Interviewer: The target is a heme-binding protein from Methanomassiliicoccales, and the binder is a 66-residue miniprotein.

Target: MKHLGDAELRRYDDLVLATVYDMDDDEAFSLLFQYMNGNNDQESKLPMTAPVVSRSGEPADPDPEGMMAFMLPSDVKFAEAPKPLDPRAVLELKEGGLFAVMRLSGRAGRVDVQGRTEDLKAELKEADYVMDGRPFLMRYSSPFTSGFMRHNEVAVRVVPGPEKRE

Starting binder: PPPLSPEMQIVLMMLYYLAYKKIKNPERRERVVKKLESYIENPEELENPEEVVEEFKREIKEDEEE

This is the structural model for those sequences.
Amino acid sequence: MKHLGDAELRRYDDLVLATVYDMDDDEAFSLLFQYMNGNNDQESKLPMTAPVVSRSGEPADPDPEGMMAFMLPSDVKFAEAPKPLDPRAVLELKEGGLFAVMRLSGRAGRVDVQGRTEDLKAELKEADYVMDGRPFLMRYSSPFTSGFMRHNEVAVRVVPGPEKRE
Amino acid sequence: PPPLSPEMQIVLMMLYYLAYKKIKNPERRERVVKKLESYIENPEELENPEEVVEEFKREIKEDEEE
Repeated sequence: MKHLGDAELRRYDDLVLATVYDMDDDEAFSLLFQYMNGNNDQESKLPMTAPVVSRSGEPADPDPEGMMAFMLPSDVKFAEAPKPLDPRAVLELKEGGLFAVMRLSGRAGRVDVQGRTEDLKAELKEADYVMDGRPFLMRYSSPFTSGFMRHNEVAVRVVPGPEKRE
Repeated sequence: PPPLSPEMQIVLMMLYYLAYKKIKNPERRERVVKKLESYIENPEELENPEEVVEEFKREIKEDEEE
């Protein structure tokens, strides 16, 4: 099954994230960028990959804890990942599994993300899927050229609802 | 035109987003956005992602001081 209305079901593998919490987006980006570029205990430069993961920390959000995360390369194991030197960045293992994903147009501002997240929740309820964690935003590369244009997406890990577990 | 590196693509995408979110002075915002757009159109003019990020951080700081 690949589609639930406007949502798509995808299977993702486990991922290693470098994450900051409750930090202004410009500071979060700068800190994670420096981590990937050598501000770590191995002084190593890690390849940056899309997407950039985030969750809003705005006061209007139902859950105000914000975050921004970079994905480490898929060949880096959690135990071997370079440790951040800045204690505000943490390494996390994001459990893989089944995810529901919905495309978001435009610049993915706060209101747009909130609205699309509610759309995703409504489609999951209709399709008898249950969220397994909090929704997040994935930002892909620049929207300015067709060769480099990527989407923004809202996503959440899901499990089948009661009726599908037969 | 030659493709931007994966790193620079991500940097430019994030700085574009951050310019609209964080820069309050509209003239500064437009200047910064136009500069980011020029990097997309003329990737051969870029020297390195670290310099682009540092320049952007200075723009944010200056904007906050106004």

Each effect on binding discussed here comes from a computed interface score and modelled structures, not from an experiment. The starting binder is the first incumbent. Step one is Y17D, on the binder's helix 1. How is the thermodynamic favorability of binding predicted to change?

Designer: It goes down, by a large margin in the prediction, so the incumbent stays. Y17 makes a hydrogen bond to the target's D25 and also rests against D25 and R139. The model finds no placement it trusts for D17, so the contacts can't explain the size of the drop. Charge alone doesn't settle it either: an acid here would sit near both an acid, D25, and a base, R139.

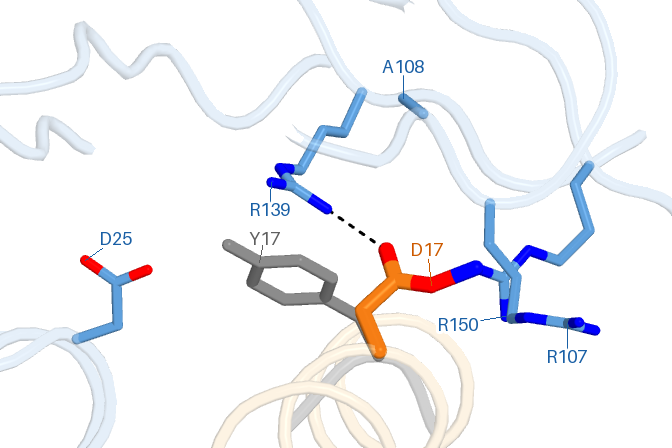
Y17D in close-up, with the old side chain gray, the new one orange, and the target's D25, R107, A108, R139 and R150 blue. These views use one predicted model apiece and draw its polar contacts as dashes; the text goes by what most predictions agree on, which may be fewer bonds.

Interviewer: Next come three changes together: L4K in the loop before helix 1, then M14Y and K22L within that helix. Is this variant predicted to gain or lose affinity against the incumbent?

Designer: It loses affinity, and the predicted loss is large. The incumbent stands. L4 has no lasting contact with the target. M14 sits among the target's F29, V52 and M68, a greasy patch, while K22 forms salt bridges with the target's D24 and D26. Leucine has no charge to offer those acids, which probably hurts. Still, the variant's pose is unreliable, and the step can't divide the blame among its three changes.

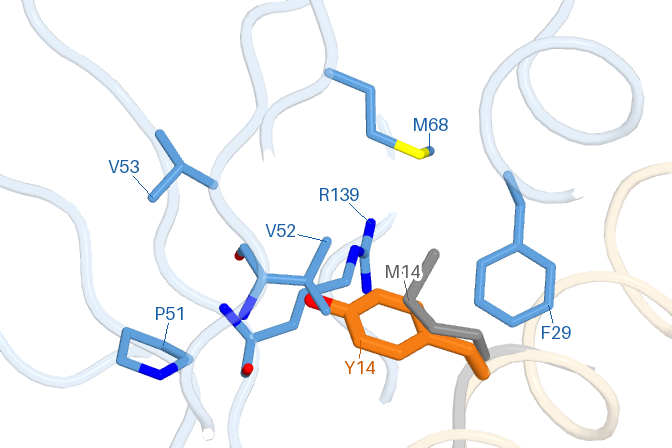
M14Y laid onto the earlier design's pose, near the target's F29, P51, V52, V53, M68 and R139.

Interviewer: Now M13Q, Y17Q and K22D, all on helix 1. Would you call the result a stronger or a weaker binder?

Designer: Weaker, and far weaker by prediction, so nothing is carried forward. In the incumbent, M13 lies against the target's R139, Y140 and S141. Y17 bonds to D25, and K22 pairs with D24 and D26. K22D puts a negative charge where the target is already negative, so repulsion is a likely contributor. The new side chains have no dependable modelled positions, and the three effects can't be separated.

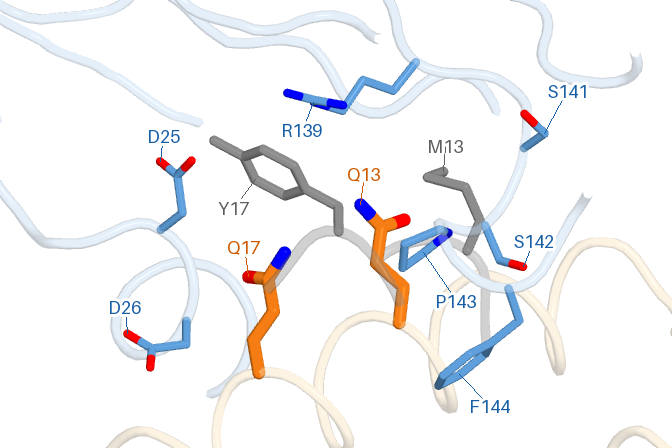
M13Q and Y17Q beside the target's D25, D26, R139, S141, S142, P143 and F144.

Interviewer: Y17D returns, this time with its helix 1 neighbor changed too, as Y16F. Is the pair a favorable change for binding the target?

Designer: Neutral: the prediction puts it level with the incumbent, which is kept. Y16 starts out against the target's R107, and F16 rests on T145 instead. D17 gives up the contact with D25 but forms salt bridges with the target's R139 and R150. Those opposite charges may make up for what the tyrosine provided. Why Y17D looks so much worse without Y16F is something the contacts don't explain.

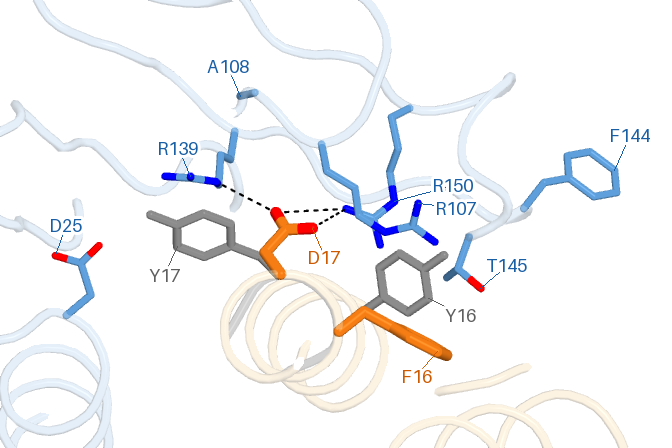
Y17D and Y16F with the target's D25, R107, A108, R139, F144, T145 and R150.

Interviewer: Take K22R on helix 1 with I60M on helix 3. What is the effect on the binder's affinity for the target?

Designer: Affinity decreases, sharply according to the prediction, and the incumbent remains. K22 holds salt bridges to the target's D24 and D26, and I60 only grazes D26. Arginine keeps the positive charge, so lost charge can't be the reason. The modelled pose is too uncertain to offer another, and either change could be responsible.

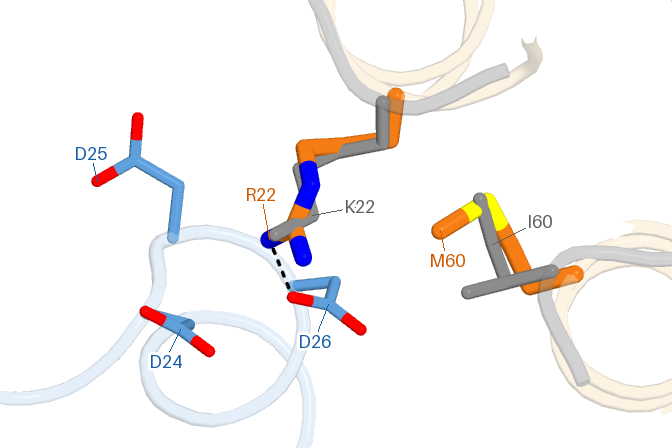
K22R and I60M facing the target's D24, D25 and D26.

Interviewer: A single change now, I10V, in the first half of helix 1. How does it affect the favorability of binding?

Designer: It is essentially unaffected in the prediction, and the incumbent keeps I10. The isoleucine lies against the target's M48, T49 and A50, and the valine touches the same three residues. Both side chains are compact, branched and nonpolar, which probably explains why the swap matters so little.

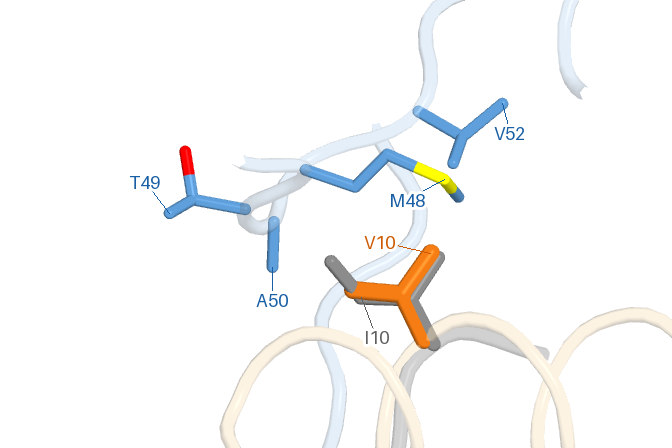
I10V against the target's M48, T49, A50 and V52.

Interviewer: P6L, at the start of helix 1, is joined by K22H further along. Does the variant gain or lose affinity?

Designer: It loses affinity, with a large predicted drop, and is set aside. P6 makes only marginal contact with the target's M48. K22 is the busier residue, paired with D24 and D26. Histidine is mostly uncharged at neutral pH, so it likely answers those acids less well than lysine. That remains tentative, because the pose is not trustworthy and P6L changed at the same time.

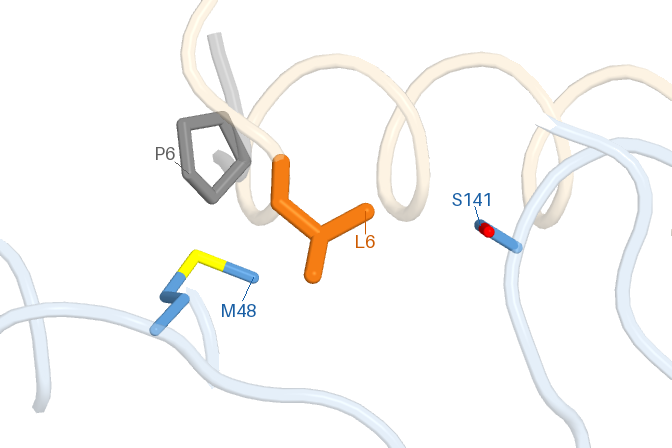
P6L laid onto the earlier design's pose, near the target's M48 and S141.

Interviewer: Next, P3E in the leading loop and E64R near the end of helix 3. Stronger or weaker?

Designer: Stronger, by a plain margin in the prediction, so both changes carry forward into a new incumbent. E64 sits uncomfortably close to the target's D26, negative beside negative. R64 turns that into a salt bridge, a likely source of the gain. Position 3 touches nothing steadily before or after, though its share wasn't tested separately. There are small costs elsewhere: Y17 no longer packs against D25, and K22 loses D24 while keeping D26.

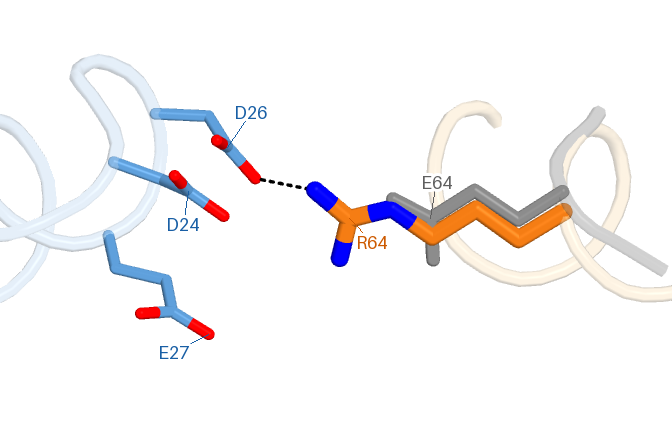
E64R beside the target's D24, D26 and E27.

Interviewer: On that new incumbent, E50S at the start of helix 3. Is it a favorable change?

Designer: Neither favorable nor harmful; the prediction is comparable, and E50 stays. Glutamate and serine both rest on the target's F33, so the main local contact survives. The model also shows the binder's I40 reaching F144 and its E54 hydrogen bonding to Q34, but these extras bring no predicted improvement. The glutamate's charge seems to do little here, as it has no charged partner on the target.

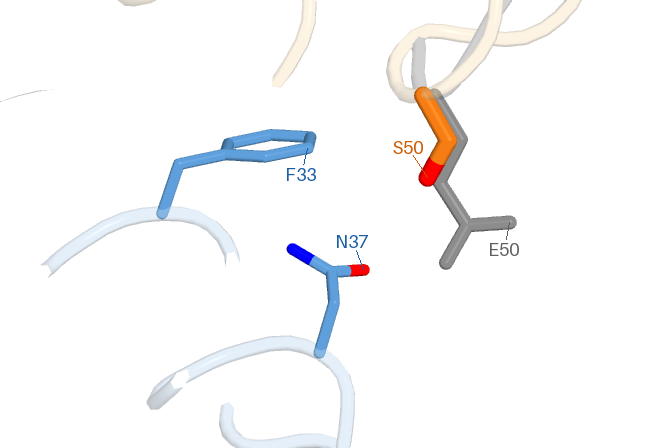
E50S with the target's F33 and N37.

Interviewer: Y20E, in the second half of helix 1. What does it do to affinity?

Designer: Affinity increases, a plain predicted gain, and Y20E joins the incumbent. Y20 lies against the target's R107, while E20 forms a salt bridge with it. Matching a positive residue with a negative one is the likely reason, and since this is the only change, the gain belongs to it.

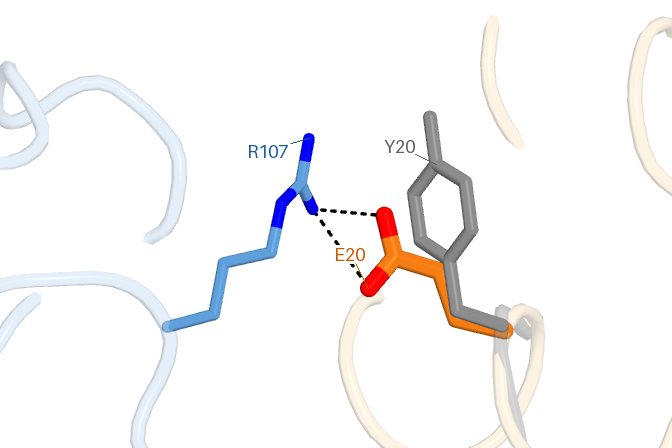
Y20E beside the target's R107.

Interviewer: Two more on helix 1: V11I and Y17H. Does the favorability of binding move?

Designer: Not noticeably in the prediction, so the incumbent is unchanged. V11 packs on the target's F33, and the larger I11 also reaches M48. H17 swaps the hydrogen bond to D25 for one to R139. Nearby, I10 gains V52 and S141 but gives up T49, and E50 picks up N37. E7 loses its hydrogen bond to N37 and its salt bridge with K45. The gains and losses may roughly cancel.

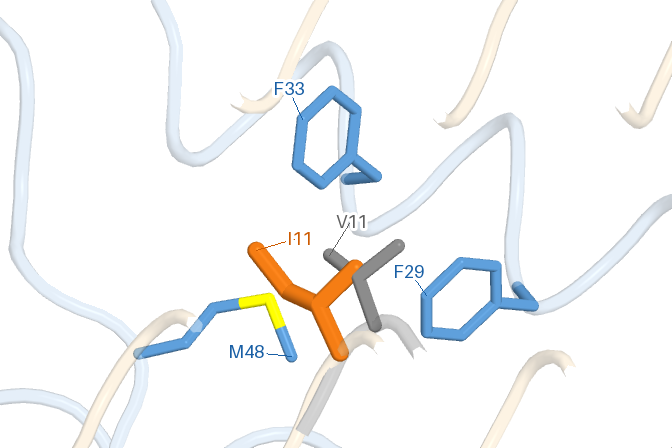
V11I near the target's F29, F33 and M48.

Interviewer: E20Y on helix 1, which restores the original tyrosine, comes with P49K at the start of helix 3. Does the variant gain or lose affinity relative to the incumbent?

Designer: It loses affinity, and the predicted loss is large, so neither change is kept. Y20 has no steady contact, which means the salt bridge to the target's R107 is gone. That fits the gain seen when E20 arrived. K49 still lies on F33 and adds a hydrogen bond to N37, and the binder's V53 gains F29. Against that, E7 lets go of both N37 and K45. How much P49K contributes is unknown.

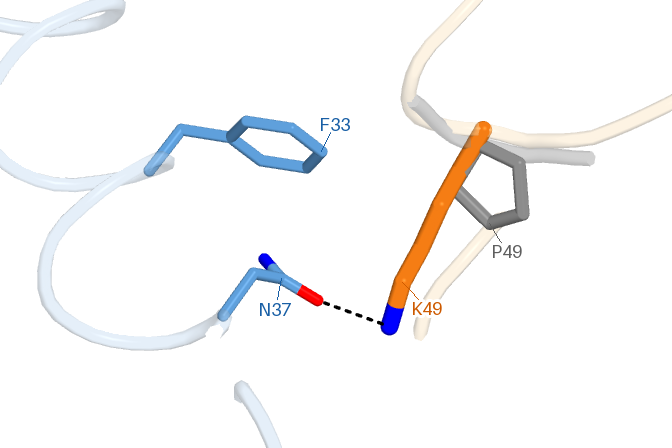
P49K with the target's F33 and N37.

Interviewer: I10Y and K22R, both on helix 1. A stronger binder or a weaker one?

Designer: Weaker, far weaker by prediction, and the incumbent holds. I10 packs on the target's M48 and T49, and K22 pairs with D26. Tyrosine is much bulkier than isoleucine and may not fit where valine did. Arginine keeps lysine's charge, so charge doesn't account for the loss. No reliable pose emerges to test either idea, and the two changes aren't separated.

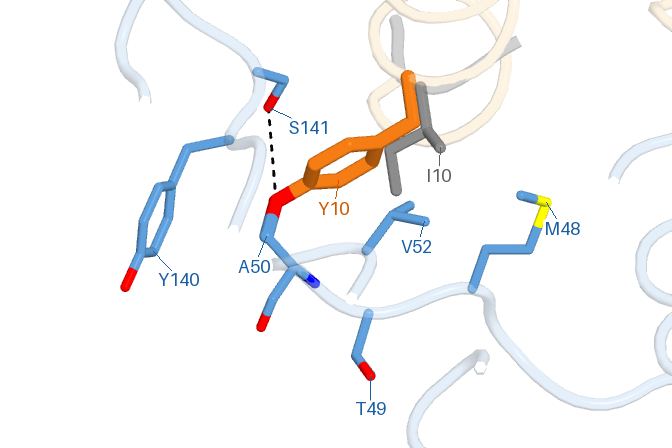
I10Y among the target's M48, T49, A50, V52, Y140 and S141.

Interviewer: Y16E on helix 1, with I40W on helix 2. Is the pair favorable for binding?

Designer: Neutral, with a predicted result close to the incumbent's, so neither is adopted. Both positions lack a steady target contact beforehand. Afterward, E16 forms a salt bridge with the target's R150, and W40 packs against S142 and P143. On paper those are gains, yet the score doesn't reflect them, and the contacts don't say why.

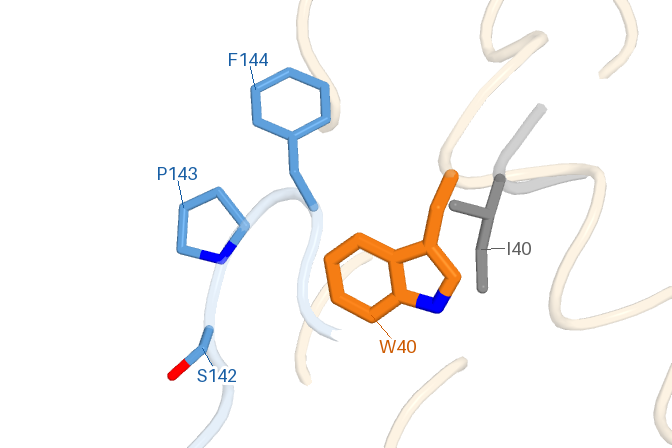
I40W near the target's S142, P143 and F144.

Interviewer: I40A on helix 2, N42H in the loop after it, and E50S on helix 3. What is their combined effect on affinity?

Designer: No discernible effect is predicted, and the incumbent stays. Positions 40 and 42 touch nothing steadily, before or after. S50 keeps the glutamate's place against the target's F33, as it did when tried alone. With so little changed at the interface, a flat result is unsurprising.

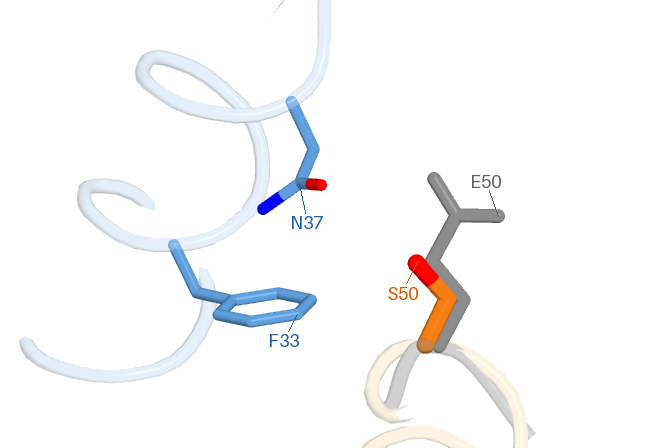
E50S beside the target's F33 and N37.

Interviewer: P1N at the very start of the chain, Y16F on helix 1 and K57M on helix 3. Which way does the favorability of binding go?

Designer: It goes up, plainly though not dramatically in the prediction, and all three changes enter a new incumbent. Positions 1 and 16 have no steady target contact in either version. K57 hydrogen bonds to the target's S30 and packs on it. M57 gives up that bond, keeps the packing and adds F29. A nonpolar side chain suits a phenylalanine, so K57M may matter most, but it wasn't tested alone. Y17 also regains packing on D25, E50 reaches N37, and V53 reaches F29.

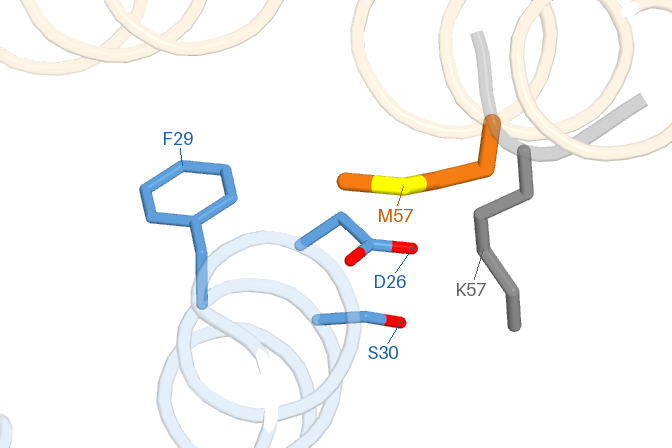
K57M with the target's D26, F29 and S30.

Interviewer: I40W again, now by itself on the updated incumbent. Does it gain or lose affinity?

Designer: Neither, according to the prediction, so I40 stays. W40 packs on the target's S142 and F144, and its side chain hydrogen bonds to the backbone of F144. Elsewhere, M14 gains R139, while M57 trades F29 for D26. Losing that nonpolar contact may offset part of what the tryptophan adds.

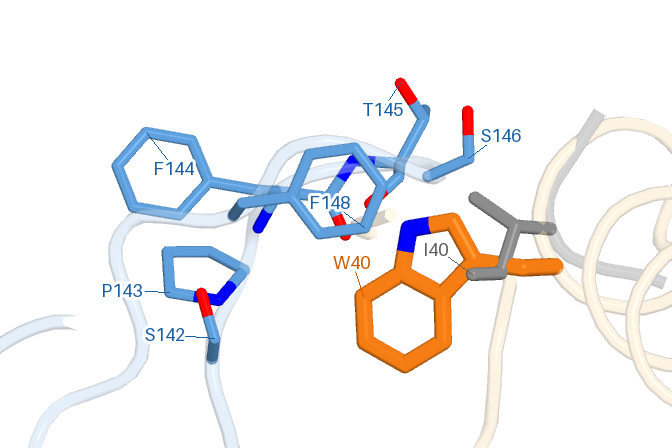
I40W around the target's S142, P143, F144, T145, S146 and F148.

Interviewer: E7G and E20K on helix 1, with M57V on helix 3. Stronger or weaker?

Designer: Weaker, with a large predicted loss, and the incumbent is retained. E7 pairs with the target's K45 and packs on M48, whereas G7 has no side chain to do either and only brushes M48. E20 pairs with R107, but K20 ends up near R150, positive beside positive. M57 packs on F29 and S30, and V57 hardly reaches S30. E50 does pick up K45, while M14 loses M68 and Y17 loses its packing on D25. Lost charge pairing is a likely factor, but the three changes can't be ranked.

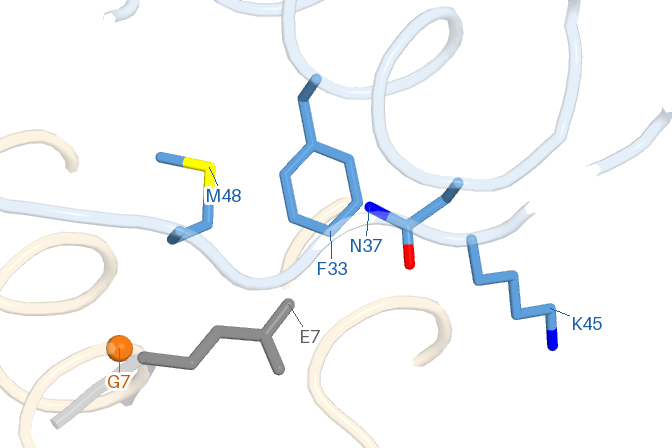
E7G near the target's F33, N37, K45 and M48.

Interviewer: So which design ends up as the overall best?

Designer: The incumbent carrying P1N, P3E, Y16F, Y20E, K57M and E64R. It is predicted to bind far better than the starting design, and its modelled interface is confident.

Final binder: NPELSPEMQIVLMMLFYLAEKKIKNPERRERVVKKLESYIENPEELENPEEVVEEFMREIKEDREE

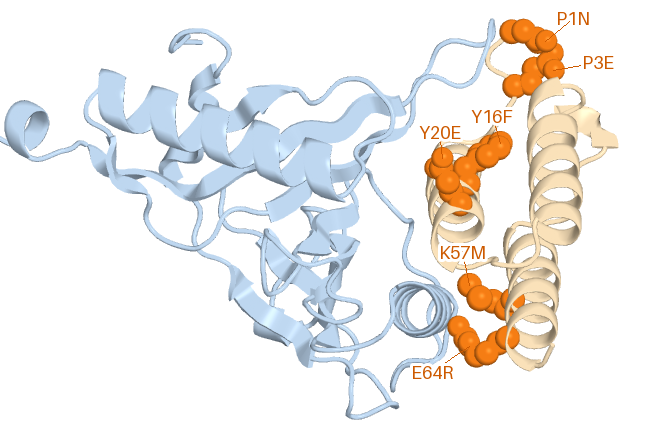
The whole final complex, with the target pale blue, the binder pale orange, and the side chains that differ from the start shown as orange spheres.

Interviewer: What does this target want from a binder?

Designer: The predictions favor a nonpolar stripe with charges matched around it. On helix 1, I10, V11, M13, M14, L15 and L18 supply most of the stripe, meeting target residues such as M48, F33 and F29. On helix 3, P49, V53 and M57 add to it. Position 10 accepts valine, but tyrosine appears only in a failing pair, so bulk there is a risk rather than a proven fault.

The target's acids, D24 to D26, call for positive partners: K21, K22 and R64. Every replacement of K22 comes with a large predicted loss, even arginine, but always alongside other changes. Keeping lysine is the cautious choice. Avoid an acid at position 64, close to D26.

The target's bases want the opposite. E20 opposite R107 has the clearest support, since Y20E helps on its own. E7 opposite K45 looks useful but less certain, because one variant loses that pairing with no predicted penalty.

Y17 is harder to read. Aspartate fares badly alone but holds level beside Y16F, and histidine holds level beside V11I, so tyrosine is the safe default, not a strict need. Positions 40 and 50 are forgiving: new contacts from W40 earn nothing, and serine does as well as glutamate at 50. An added contact, then, is no guarantee of a better predicted binder.